# Designing a minibinder against an AsnC/Lrp ligand-binding domain

A tyrosine projects from a helix on this target, near a strand whose backbone is available for pairing. The target is an AsnC/Lrp transcription regulator ligand-binding domain protein from Candidatus Verstraetearchaeota, and the binder is an 81-residue minibinder. Every structure and binding outcome here is computed, not measured.

Target sequence: MVLACVLVFCEPGKFEEVLRNVKELQFVKRAFSVLGRCDVVAEIDAPTLEQVGLTVYEIARIDGVTSTETLVETIM

Starting binder: QTVVRAVVSEAELASGADVEVEVTQLSADTVRIRLTIPRGKRPPIRQTFRLRLSQLSRDDGELVFPFPVAGKTDRIRIRLN

Predicted complex (target, then binder):
Amino acid sequence: MVLACVLVFCEPGKFEEVLRNVKELQFVKRAFSVLGRCDVVAEIDAPTLEQVGLTVYEIARIDGVTSTETLVETIM
Amino acid sequence: QTVVRAVVSEAELASGADVEVEVTQLSADTVRIRLTIPRGKRPPIRQTFRLRLSQLSRDDGELVFPFPVAGKTDRIRIRLN
């Protein structure tokens, strides 16, 4: 299992649609909007790094996403 | 806290997609991979990954991070110095 935290930056007025779409992705275990550095935070729990990469790629394709920053953690 | 010298010297995409890749070594075991994905006339999408070198698989002596493009699996290949 690979855990990752994704900071999602959105176009103005797009964060609710982005959040809705992010929550629907297979390996996103939770997501929420924030006020601060980014607009949406997504927590990924996936079997492999490849699946983390695919999930982040899908997030980046959501209309309204401008950038992402992914922090990958070790699973014990 | 011993720092092992591992220098990331090159990165390339296997598919040849028009994505700019920048790899920066943050520490002996940690890298940042930054992708710049063009969107025609719109500002490009920037994706950044922070991960440990130990989390990457190996292929032909290179570290590999898979990066899918348009539904295909691509790979970023990292040569250590």

Binder residues R46, T48 and R50, on the fourth strand, form backbone hydrogen bonds with target T68, T70 and V72. The fifth strand lies against the helix, where the backbone of loop residue A70 hydrogen-bonds to the tyrosine, target Y57. Below, residues belong to the binder unless labelled as the target's.

## The paired strand and its scaffold

Trial 1 makes E10L/T36V, on the first and third strands, where neither residue keeps any contact with the target. Predicted affinity increases, and both edits are carried forward. The new side chains also stay clear, although F67 replaces F65 against target L49, and I45 reaches target R61. Any benefit is probably indirect, perhaps through the binder's fold.

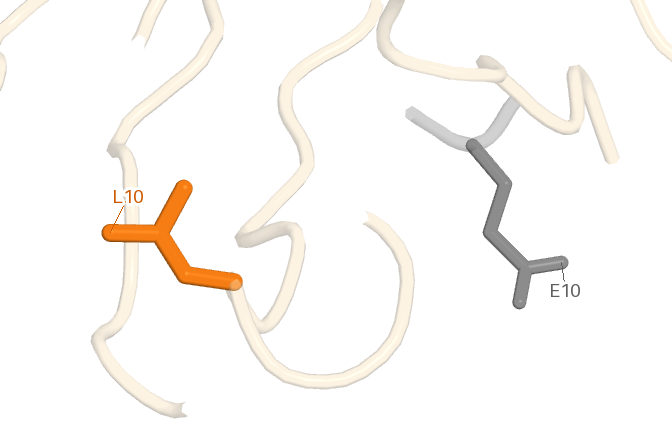
E10L, with the old binder laid onto the new pose and no target residue near enough to draw; close-ups show old side chains gray, new ones orange and target residues blue. Dashes in these pictures mark polar contacts in a single prediction; a bond that most other predictions lack is treated as absent in the text.

Trial 2 tries F49M/R52K. F49 rests on target V56 and T70, while R52 only grazes target T74. Computed binding goes down sharply. The binder shifts, and methionine keeps target T70 but loses V56, while lysine remains marginal. A flexible chain may bridge the target's helix and strand less well than a broad, rigid ring.

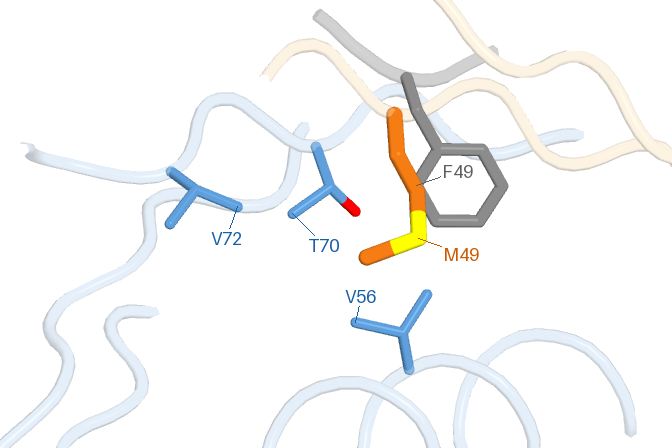
F49M with target V56, T70 and V72.

In trial 3, R46N/P68H changes an arginine that touches target S67 and pairs with target T68, and a proline lying against target G53, L54 and Y57. The predicted effect is neutral, so neither edit is kept. Asparagine preserves the arginine's contacts, plausibly because backbone pairing needs no long side chain. Histidine retains target L54 and Y57.

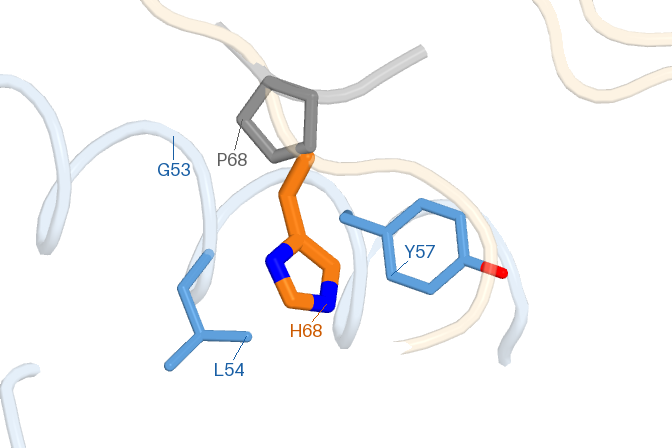
P68H with target G53, L54 and Y57.

Trial 4 introduces T48R/R52H. T48 pairs with target T68 and T70 and leans on target E69; R52 skims target T74. Predicted affinity is essentially unchanged, and the best design so far stands. R48 keeps the pairing and adds a salt bridge to target E69, while H52 stays peripheral. An exposed charge pair may gain little over contact with water, or losses along the helix may offset it.

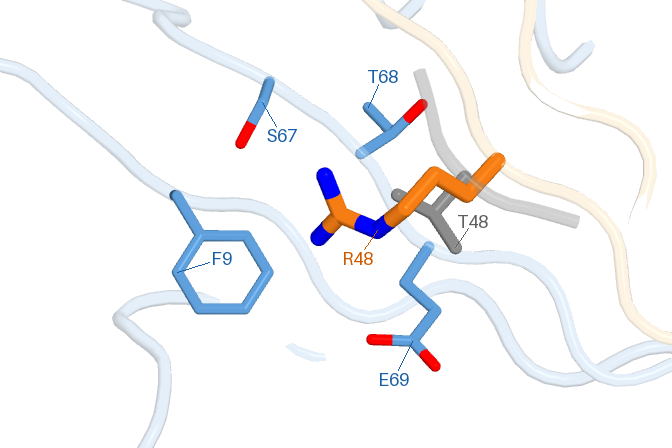
T48R with target F9, S67, T68 and E69.

Trial 5 combines R50P/F67I. R50 pairs with target T70 and V72, touches target L71 and forms a salt bridge with target E69, though it sits near the like-charged target R37. F67 contacts target L49, G53 and V72. By the model, this variant is far less likely to bind, and no reliable complex emerges. Proline lacks the backbone NH needed for pairing, a likely cause, though removing the F67 ring may contribute.

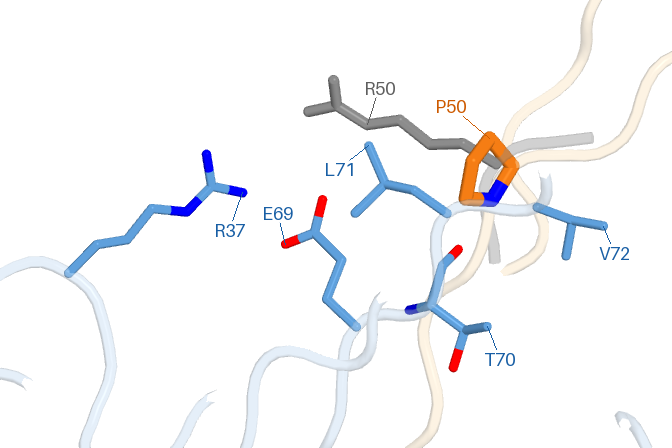
R50P laid onto the earlier design's pose, with target R37, E69, T70, L71 and V72.

## The helix face and the ends of the strand

Trial 6 makes L51N/K72R. L51 sits against target V72, while K72 lies along target L54 and Y57 and forms a salt bridge with target E58. The predicted effect is strongly negative. Asparagine still meets target V72, but arginine loses the bridge and merely brushes target L54. Both the lost helix contacts and a polar amide against valine could be costly.

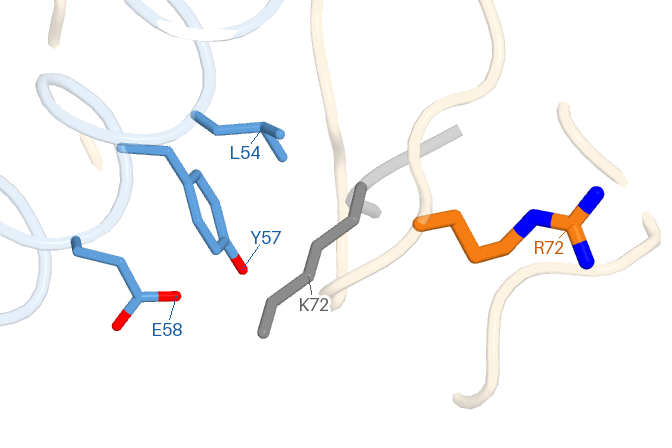
K72R with target L54, Y57 and E58.

In trial 7, I45E/P66W replaces residues touching target R61 and L49, respectively. Predicted affinity decreases steeply, and the binder cannot be placed with confidence. Although glutamate could in principle pair with arginine, this spot may need a nonpolar side chain, or tryptophan may crowd the helix.

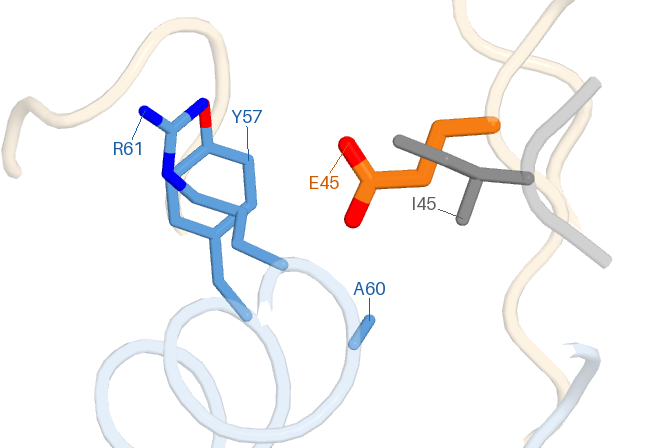
I45E with target Y57, A60 and R61.

Trial 8 tests Q55N/P68A. Loop residue Q55 has only glancing contact with target L49, V72 and T74, while P68 covers target G53, L54 and Y57. Computed binding goes up, making this the best design so far. N55 hydrogen-bonds to target T74, A68 keeps target L54, and I37 and I45 now meet target Y57. The new bond or a resettling around the tyrosine could explain the gain.

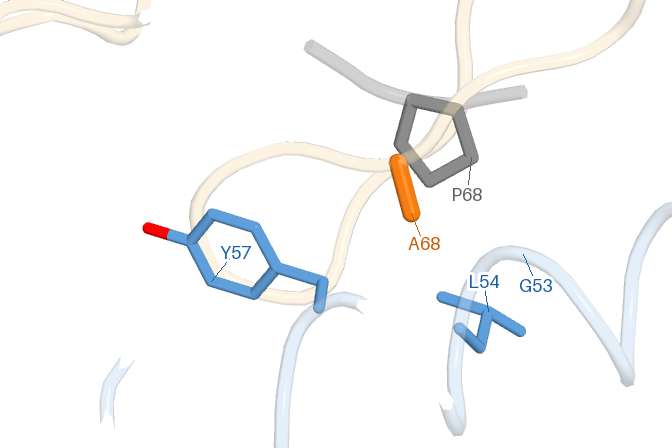
P68A with target G53, L54 and Y57.

## Behind the interface

Trial 9 makes E20R/V31L, on the second and third strands, neither in lasting contact with the target. The predicted effect is positive, and both edits join the best design so far. The new residues also stay off the target, so the contacts do not explain the result.

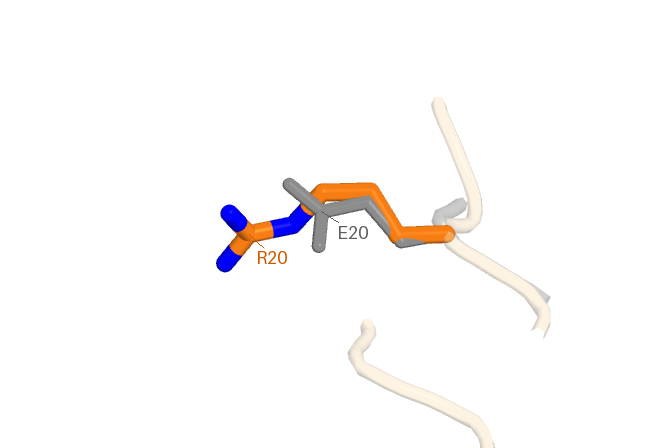
E20R, with no target residue near enough to draw.

## Side chains along the paired strand

Trial 10 tries R46F/R50F. Both arginines pair with the target strand, with R46 touching target S67 and R50 engaging target E69 and L71. Predicted affinity decreases. The backbone bonds survive, and F46 still meets target S67. F50 rests on target E69 but loses the salt bridge and the contact with target L71, which may account for the decline.

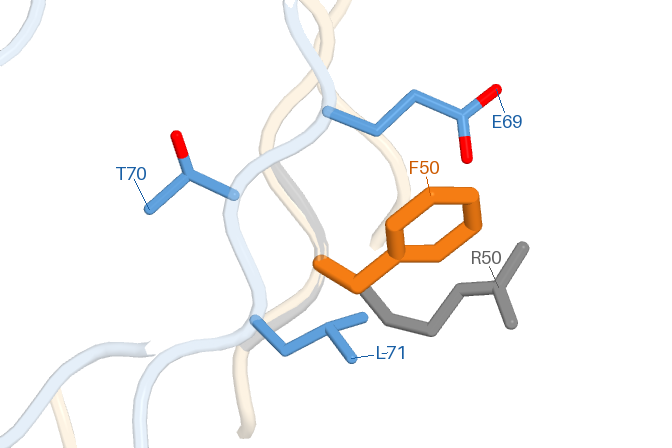
R50F with target E69, T70 and L71.

In trial 11, R50W/L51V changes the arginine bridging to target E69 and the leucine against target V72. The model finds this design less likely to bind. Tryptophan keeps the pairing and target L71, and valine still reaches target V72. The missing salt bridge is again a plausible cause, though the shorter side chain at 51 may matter too.

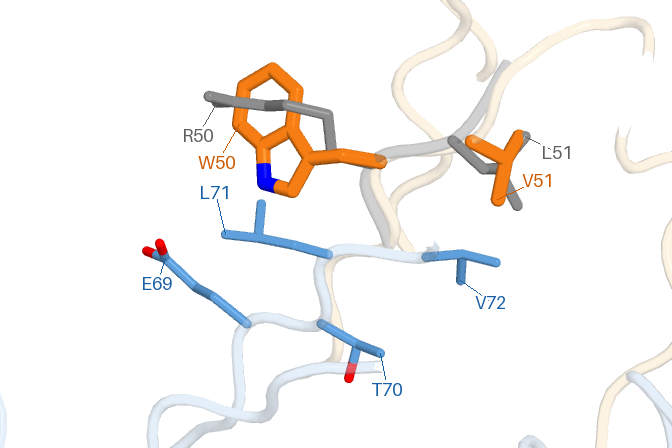
R50W/L51V with target E69, T70, L71 and V72.

Trial 12 introduces I45W/L56Y. I45 nestles against target Y57 and R61, while loop residue L56 hardly reaches target L49. Computed binding goes down a long way, leaving no dependable arrangement to inspect. Either aromatic may be too bulky for its surroundings.

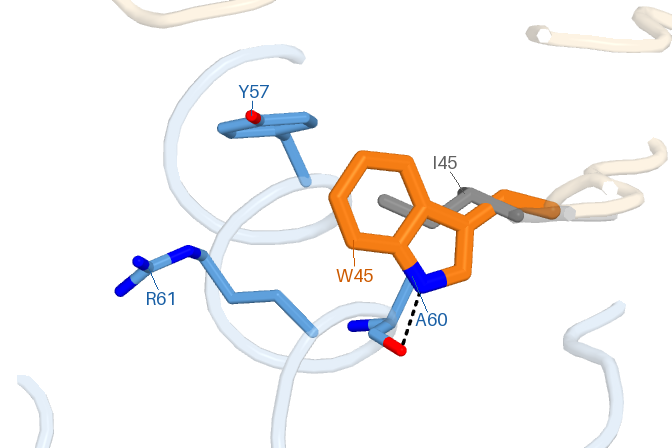
I45W with target Y57, A60 and R61.

Trial 13 makes F49R/V69A, replacing the ring on target V56 and T70 and a valine that grazes target Y57. The predicted effect is heavily negative, and the binder's placement becomes uncertain. Putting a charge where the ring met a largely nonpolar surface seems the likelier cause.

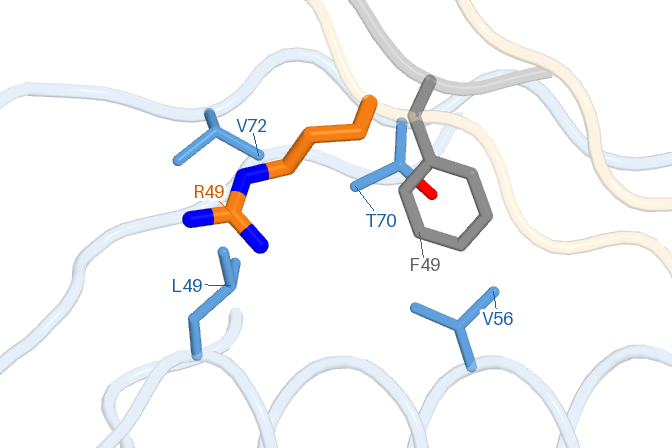
F49R laid onto the earlier design's pose, with target L49, V56, T70 and V72.

Trial 14 tests R50Y/G71W. R50 supplies the salt bridge to target E69, and loop residue G71 lightly touches target L54 and Y57. Predicted affinity decreases. Tyrosine preserves the pairing and target L71, and tryptophan reaches target E58. The added contact apparently cannot repay the loss of the charge pair or of glycine's flexibility.

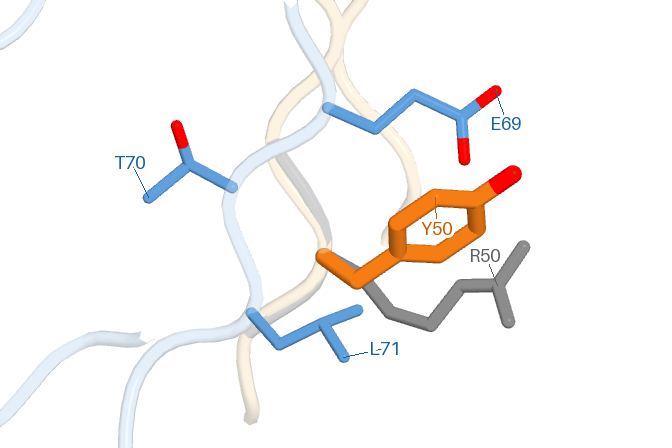
R50Y with target E69, T70 and L71.

In trial 15, F49L/R50G alters neighbours whose side chains meet target V56 and T70, and target E69 and L71, respectively. The variant is much less likely to bind, by the model. Leucine loses target V56, as methionine did, and glycine retains only the backbone bonds. This suggests that strand pairing needs support from side chains.

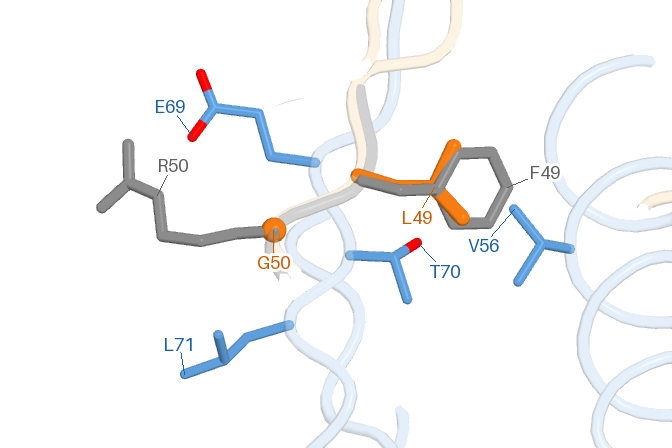
F49L/R50G with target V56, E69, T70 and L71.

Trial 16 makes R46Y/F65I. R46 touches target S67 and pairs with target T68, while F65 just brushes target L49. Computed binding goes down markedly. Both replacements keep those contacts, so the interface offers no clear explanation.

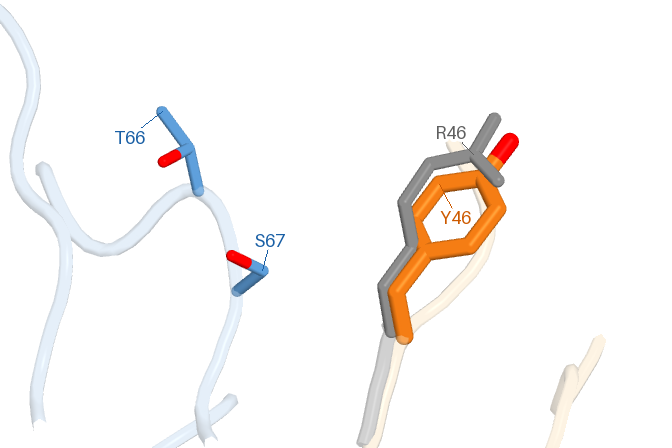
R46Y with target T66 and S67.

## The whole interface

The best design overall comes from trial 9 and carries E10L/E20R/V31L/T36V/Q55N/P68A. Its interface is confidently modelled, and its predicted affinity is far above that of the start.

Final binder: QTVVRAVVSLAELASGADVRVEVTQLSADTLRIRLVIPRGKRPPIRQTFRLRLSNLSRDDGELVFPFAVAGKTDRIRIRLN

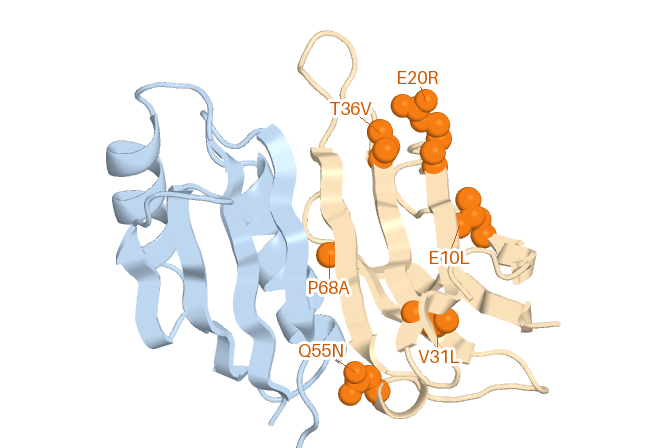
The final complex, with the target pale blue, the binder pale orange and side chains that differ from the start as orange spheres.

The predictions favor a binder whose positions 46, 48 and 50 pair through the backbone with target T68, T70 and V72. Along that strand, they favor phenylalanine at 49 spanning target V56 and T70, arginine at 50 for target E69, and medium-sized nonpolar residues at 45 for target Y57 and R61 and at 51 for target V72. Against the helix, the preferred design has a small residue at 68, isoleucine at 37 and a backbone hydrogen bond from 70 to target Y57, and it keeps lysine at 72.

Because edits came in pairs, these single-position preferences are inferences. Asparagine at 46 and arginine at 48 appear tolerated. The predictions argue against proline, glycine or aromatics at 50, losing the ring at 49, glutamate or tryptophan at 45, a polar residue at 51, and possibly aromatics at 46.